Side-chain swaps in an antibody Fv designed against PtxR

The target is the lambda repressor-like protein PtxR from Gammaproteobacteria: MSQNIFELFTDDPVEFNMKHLKAQLFMVLITLIRQKGWNQATAAHELSITKPRMSNLFKGYLDKFSIDALLHMLVRIGYKVDADFDPENKALPLVINLKKAML

The starting Fv, with heavy (H:) and light (L:) chains each numbered sequentially: VH: EVQLVQSGAEVKKPGSSVKVSCKASGYTFTLPAMNWVRQAPGQGLEWMGEINMFVGLPFYAQKFQGRVTITADKSTSTAYMELSSLRSEDTAVYYCARDYSDDDDDDERQYWGQGTTVTVSS VL: DIQMTQSPSSLSASVGDRVTITCRISENDDDELAWYQQKPGKAPKLLIYAADKLADGVPSRFSGSGSGTDFTLTISSLQPEDFATYYCQHYDLGPWTFGQGTKLEIK

Backbone model:
């Protein structure tokens, strides 16, 4: 539920980057849901989660959500994840795009 | 145990700005949203806005949009609220308050700072 | 957009009395409603969340009820430390909206 102070100061690059990605996904989800103008009940219904879980998303409880769960929510609100892979580009071999689903 | 400790009282002139700090101690890294609430003398509670400490995304009450800036410093576990273009009606006690988790097993620990008195006078 | 009205705005009561305070919300969206107690010079203290759930450390003489647009805080047997101002509060994915407060005074 709560995070401890040691998570602010991790030296583990895997853990740091995964939490950073999670925070970015939270920011995207919160922003998109606010743009929809939904109340809590509507947002919870559209994302197929409980109202308390919807509230905790907006409150930023990162440890209560997996990256899988966040991506599932993005798909449910009409987005898709596409990957562009270029192994010849050493600086940027992979781009993951979040796009509004056509149709 | 978690405590929220706010910066000290301030006396300000109209037209100036004030920046109030709120430091969490007994700290957990992913703080839920930190809220800012003010209370003018003899009046009720007025929500000003919030910020998620880790995500860094502020959300402001419409009344304060354009005058308030809420920020967070994760490395010091400190949130800030800055109110610009001060007027006499901004005289109030300013509180920070940490949200509680709605998923918790009936553990409803909500924490409030001690309050910061801001007086705006000429 | 949510308007919240508490009734009464003030009341006088004696130790041992049963007290009720009501809160009406302008829209029935089944969102979380909370009750707070505030004493002079102090920060507010959460009493009730989710309309009827007692916050940690709050005496059982406090209870909340209601749904939809009408909510009630009850103090079953008033104690000397209960003389304070009480606020209802609504949360819906961001803004906190507070009622105007109810001042409970000793008779």
């Amino acid at each position: 539920m709560s995070q401890n102070i040691f998570e602010l100061f991790t030296d583990d690059p895997v853990e740091f980057n995964m939490k950073h990605l999670k925070a970015q996904l939270f920011m995207v989800l919160i922003t998109l849901i606010r743009q929809k103008g939904w109340n809590q009940a509507t947002a919870a219904h559209e994302l197929s989660i409980t109202k308390p879980r919807m509230s905790n998303l907006f409150k930023g409880y990162l440890d209560k959500f997996s990256i899988d769960a966040l991506l599932h929510m993005l798909v449910r609100i009409g987005y898709k994840v596409d990957a562009d892979f270029d192994p010849e580009n050493k600086a940027l071999p992979l781009v993951i795009n979040l796009k509004k689903a056509m149709l | 145990e978690v405590q929220l400790v706010q910066s000290g009282a301030e006396v300000k002139k109209p037209g100036s700005s004030v920046k109030v700090s709120c430091k969490a101690s007994g700290y957990t890294f992913t703080l839920p949203a930190m809220n800012w609430v003010r209370q003018a003398p003899g009046q009720g509670l007025e929500w000003m806005g919030e910020i998620n400490m880790f995500v860094g995304l502020p959300f402001y009450a419409q009344k304060f949009q354009g005058r308030v800036t809420i920020t967070a410093d994760k490395s010091t576990s400190t949130a800030y609220m800055e109110l610009s273009s001060l007027r006499s009606e901004d005289t109030a006690v300013y509180y920070c308050a940490r949200d509680y988790s709605d998923d918790d097993d009936d553990d409803e620990r909500q924490y409030w700072g001690q309050g910061t008195t801001v007086t705006v006078s000429s | 957009d949510i308007q919240m009205t508490q009734s009464p705005s003030s009341l006088s009561a004696s130790v041992g009395d049963r007290v009720t305070i009501t809160c009406r919300i302008s829209e029935n969206d089944d969102d979380e409603l909370a009750w707070y107690q505030q004493k002079p010079g102090k920060a507010p203290k959460l009493l009730i969340y989710a309309a009827d759930k007692l916050a940690d450390g709050v005496p059982s003489r406090f209870s909340g009820s209601g749904s939809g647009t009408d909510f009630t805080l009850t103090i079953s047997s008033l104690q000397p430390e209960d003389f304070a101002t009480y606020y209802c509060q609504h949360y819906d994915l961001g803004p906190w909206t507070f009622g105007q407060g109810t001042k409970l005074e000793i008779k």

Every structure and effect described here comes from computational prediction, not from measurement.

The first candidate is H:T30K + H:S101Q. H:Thr30 grazes target Tyr61, while H:Ser101 rests against that residue and hydrogen-bonds to both it and target Asn56. With these swaps, predicted affinity falls. The model cannot place the binder reliably, so no contacts explain the drop, and the starting design remains the current lead.

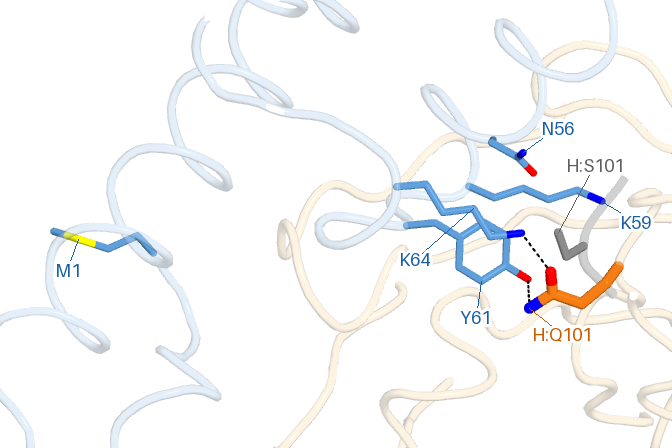
H:S101Q near target Asn56, Tyr61 and Lys64, with the old side chain gray, the new one orange and target residues blue. Dashes in these pictures mark polar contacts in a single prediction; only those that persist from model to model count as bonds in the text.

Next is H:F29K, replacing a phenylalanine with no stable target contact. The modeled swap appears to enhance binding and is carried forward. H:Lys29 lightly touches target Lys19 and Asp63, and H:Phe54 gains contact with target Phe9. A positive charge near Asp63 may help, though the contact is tenuous.

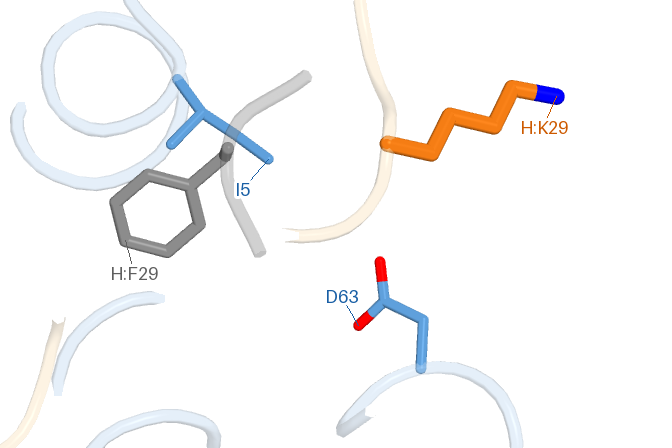
H:F29K near target Ile5 and Asp63, with the old binder overlaid on the new pose.

H:L31G + H:N52Y replaces a leucine lying against target Ile5 and an asparagine that just reaches target Gly60. Computationally, this candidate binds more favorably than the current lead and takes its place. The pose shifts, and H:Gly31 skims target Glu7 and Gly60. H:Tyr52 settles among target Phe26, Ile30, Phe58 and Gly60, hydrogen-bonding to the Phe58 backbone. Filling this largely hydrophobic site plausibly helps, although the glycine's share cannot be separated.

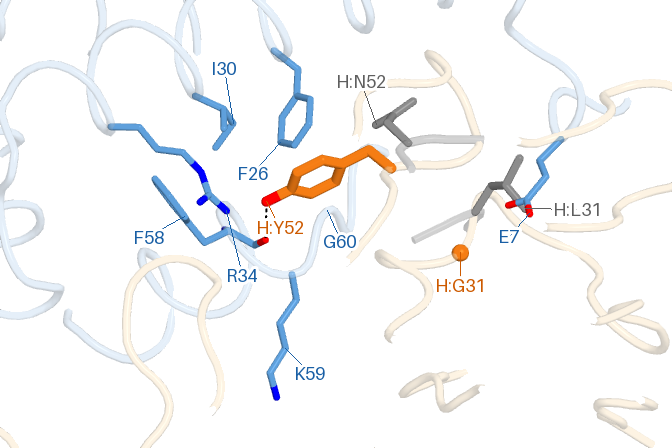
H:N52Y and H:L31G with target Glu7, Phe26, Ile30, Phe58 and Gly60.

In H:T28A + H:M53F, the old threonine brushes target Phe9, and the methionine brushes target Phe6 and Glu7. The candidate underperforms the current lead in the prediction and is dropped. Neither new residue holds a target contact, and a hydrogen bond from the H:Thr30 backbone to target Asp63 disappears. These small losses may add up.

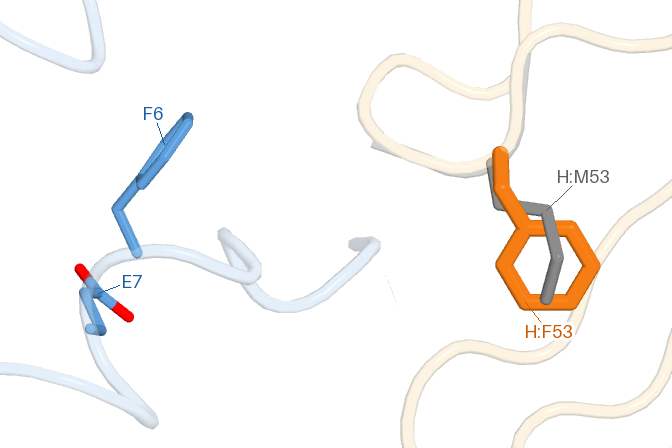
H:M53F with target Phe6 and Glu7.

L:D29T + L:D92E + L:L93R changes three residues that contact target Asn39. L:Asp92 also hydrogen-bonds to the target Gln40 backbone, and L:Leu93 lies against target Gln40 and Phe58. When the swaps are introduced, predicted binding holds steady, and the current lead stays. L:Thr29 loses contact, L:Glu92 bonds to Asn39 and Gln40, and L:Arg93 leaves Phe58 and bonds to the target Gly37 backbone. Nearby light-chain carboxylates gain salt bridges to target Lys51. The polar gains may simply offset the lost contacts.

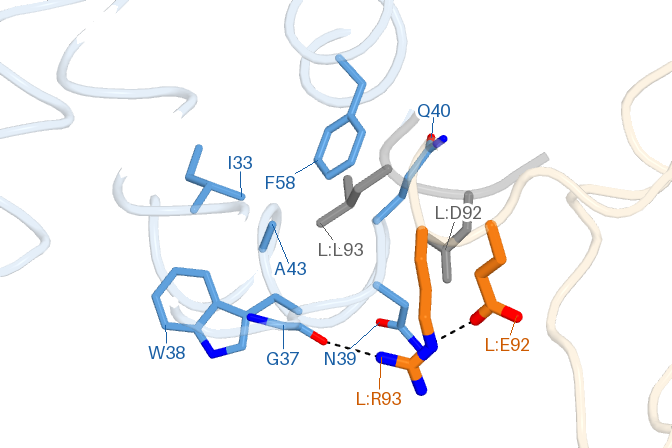
L:L93R and L:D92E with target Gly37, Asn39, Gln40 and Phe58.

H:Y52F removes the hydroxyl from the tyrosine that occupies the hydrophobic site and bonds to the target Phe58 backbone. This binder is predicted to bind far more weakly than the current lead, so tyrosine stays. H:Phe52 still meets target Phe26, Ile30, Phe58 and Gly60, but the hydrogen bond is gone. A ring alone seems insufficient, probably because the hydroxyl satisfies a backbone group in otherwise nonpolar surroundings.

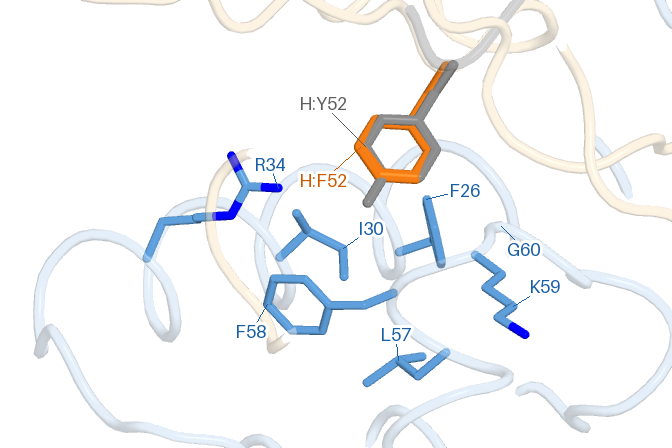
H:Y52F among target Phe26, Ile30, Phe58 and Gly60.

In H:M53P + H:S101Y + L:D31S, the methionine grazes target Phe6 and Glu7, the serine grazes target Tyr61, and the aspartate has no lasting contact. With these swaps, computed affinity rises, and all three are kept. In a shifted pose, H:Pro53 sits against Phe6 and H:Tyr101 against target Tyr61 and Lys64, while L:Ser31 stays unengaged. H:Lys29 now forms a salt bridge with target Asp63, and H:Asp99 meets Tyr61. Fuller contact with the two target aromatics is a likely reason, though no swap is isolated.

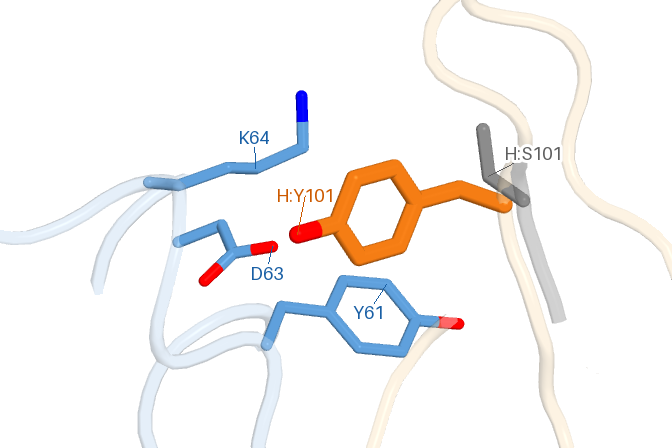
H:S101Y with target Tyr61, Asp63 and Lys64.

H:P32L + H:V55I + H:D99S alters a proline and an aspartate that lean on target Tyr61, and a valine against target Ala23 and Met27. As modeled, the combination appears to impair binding greatly, and it is set aside. H:Leu32 keeps Tyr61, but H:Ser99 hardly reaches it, H:Ile55 loses Ala23, and H:Tyr52 loses target Gly60. The central fit may be sensitive to side-chain size, but no single swap can be blamed.

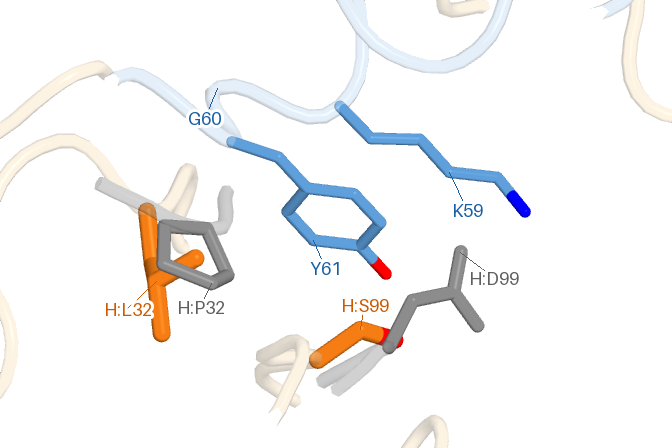
H:P32L and H:D99S with target Lys59, Gly60 and Tyr61.

H:D106E + L:D30L + L:Y91R involves the target's lysines: H:Asp106 brushes Lys64, L:Asp30 pairs with Lys51, and L:Tyr91 lies along Lys59. Computationally, the candidate binds comparably to the current lead and is not adopted. H:Glu106 still only brushes Lys64, L:Leu30 loses the salt bridge, and L:Arg91 puts a positive charge beside Lys59. H:Phe59 gains contact with target Ile30, which may compensate, or these charge interactions may count for little.

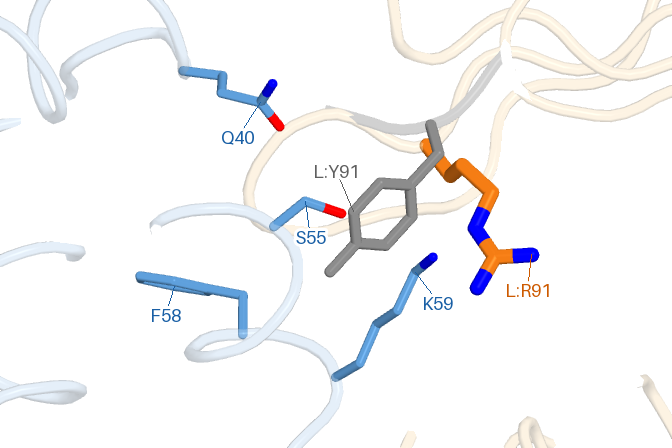
L:Y91R with target Gln40, Ser55, Phe58 and Lys59.

H:Y52N restores the starting asparagine where tyrosine contacts target Phe26, Phe58 and Gly60. The binder bearing it is predicted to underperform the current lead by a wide margin and is discarded. H:Asn52 makes no stable contact, the backbone hydrogen bond between H:Ala33 and target Lys59 breaks, and H:Leu57 leaves target Met27. The tyrosine seems to hold neighboring contacts in place as well as making its own.

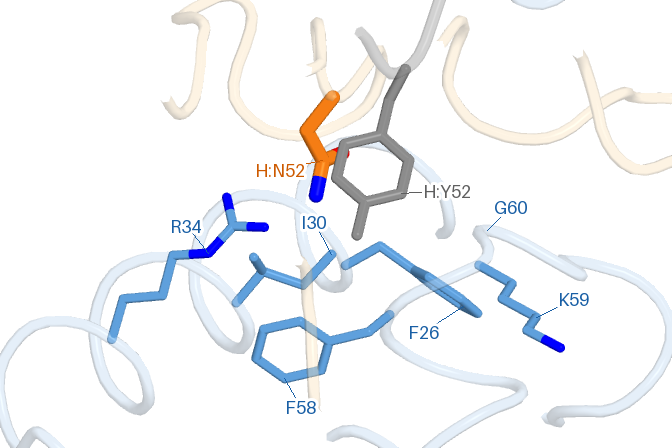
H:Y52N with target Phe26, Ile30, Phe58 and Gly60.

H:K29S + H:Y52N replaces that same tyrosine along with the lysine paired with target Asp63. When both swaps enter the current lead, modeled binding declines sharply, and neither is kept. H:Ser29 loses the salt bridge, H:Asn52 only skims target Ile30, and the bond from H:Ala33 to target Lys59 breaks again. Since H:Y52N alone causes a large drop, the cost of the serine is unclear.

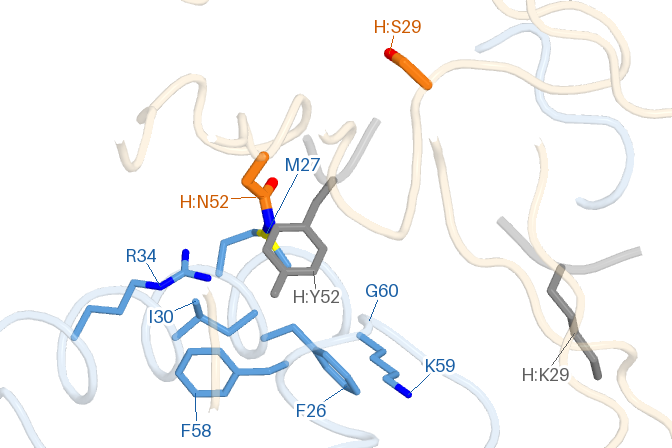
H:Y52N and H:K29S with target Phe26, Met27, Ile30 and Phe58.

In H:G26S + H:G31L, the first glycine has no regular partner, and the second lightly touches target Lys59, Gly60 and Leu62. This binder is expected to bind more weakly than the current lead, which stands. H:Ser26 stays unengaged, and H:Leu31 grazes target Ile5, Phe9 and Gly60. The pose shifts, and H:Lys29 loses its salt bridge to target Asp63. Bulk at H:31 may displace the loop, consistent with the earlier gain that included glycine there, but neither candidate isolates that position.

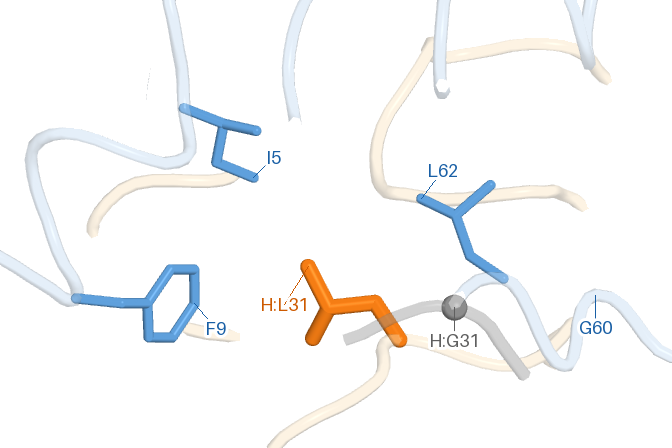
H:G31L with target Ile5, Phe9, Gly60 and Leu62.

H:E108P + L:P95I replaces a glutamate salt-bridged to target Lys59 and a proline with no persistent contact. With this pair, predicted affinity rises, and the candidate becomes the current lead. Neither new residue holds onto the target. Instead, the L:Leu93 backbone gains hydrogen bonds to target Arg34 and Gln40, and framework H:Ser77 gains one to the target Ile5 backbone. The benefit looks indirect, perhaps because adding one proline and removing another changes the shapes the loops can adopt.

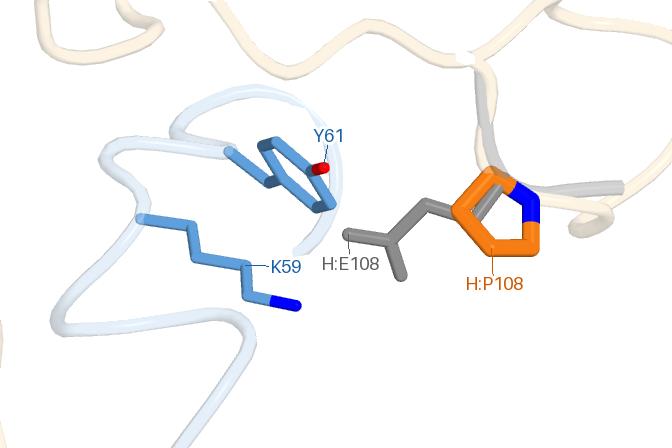
H:E108P with target Lys59 and Tyr61.

H:E50L + H:D106Y + L:E32S replaces carboxylates paired with target Arg34, Lys64 and Lys59, respectively; L:Glu32 also hydrogen-bonds to target Ser55. The modeled swaps appear to leave binding about the same and are not carried forward. H:Leu50 just reaches Arg34, H:Tyr106 has no stable partner, and L:Ser32 bonds to target Gln40. The bridge from L:Asp30 to target Lys51 also goes. Such ion pairs may yield little net benefit because their charges interact well with water anyway.

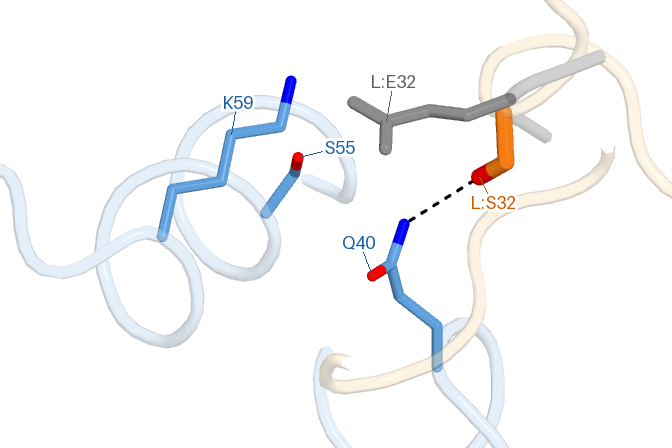
L:E32S with target Gln40, Ser55 and Lys59.

H:A33E changes the alanine whose backbone hydrogen-bonds to that of target Lys59. Computationally, this candidate binds less favorably than the current lead, so alanine stays. H:Glu33 rests against Lys59 without the backbone bond, and the bridge from H:Lys29 to target Asp63 is lost, as are contacts with target Ile5 and Phe6. The longer side chain probably prevents the backbones from approaching closely, despite its complementary charge.

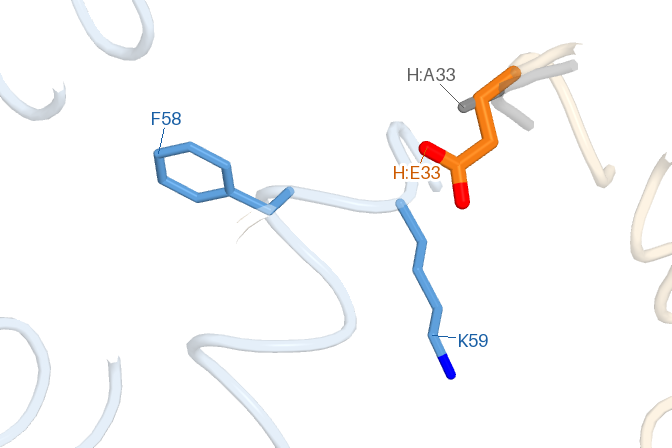
H:A33E with target Phe58 and Lys59.

The best design overall carries H:F29K + H:L31G + H:N52Y + H:M53P + H:S101Y + H:E108P + L:D31S + L:P95I. Its interface is modeled with confidence, and it is predicted to bind far better than the starting Fv.

Its sequence is: VH: EVQLVQSGAEVKKPGSSVKVSCKASGYTKTGPAMNWVRQAPGQGLEWMGEIYPFVGLPFYAQKFQGRVTITADKSTSTAYMELSSLRSEDTAVYYCARDYYDDDDDDPRQYWGQGTTVTVSS VL: DIQMTQSPSSLSASVGDRVTITCRISENDDSELAWYQQKPGKAPKLLIYAADKLADGVPSRFSGSGSGTDFTLTISSLQPEDFATYYCQHYDLGIWTFGQGTKLEIK

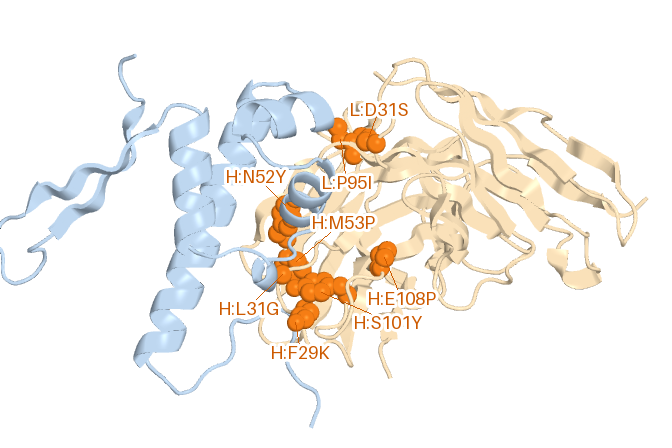
The whole final complex, with the target pale blue, the binder pale orange and side chains that differ from the start as orange spheres.

Against PtxR, the predictions most clearly favor tyrosine at H:52, which combines a ring against target Phe26, Phe58 and Gly60 with a hydrogen bond to the Phe58 backbone. Beside it, the best design keeps hydrophobic H:Phe54, H:Val55 and H:Leu57 over the target's Ala23, Phe26 and Met27, and a small H:Ala33 for backbone pairing with target Lys59. Lysine is favored at H:29, facing target Asp63.

With less certainty, because the swaps come in groups, the predictions favor glycine at H:31, proline at H:53 against target Phe6, and tyrosine at H:101 against target Tyr61. They also favor H:Pro108 together with L:Ile95, a pairing under which L:Leu93 engages target Arg34 and Gln40.

They disfavor phenylalanine or asparagine at H:52, glutamate at H:33, and the combined change of H:Pro32, H:Val55 and H:Asp99. Salt bridges to target Arg34, Lys51, Lys59 and Lys64 appear replaceable, so close fit and hydrogen bonds to the target backbone look more valuable than additional charge pairs.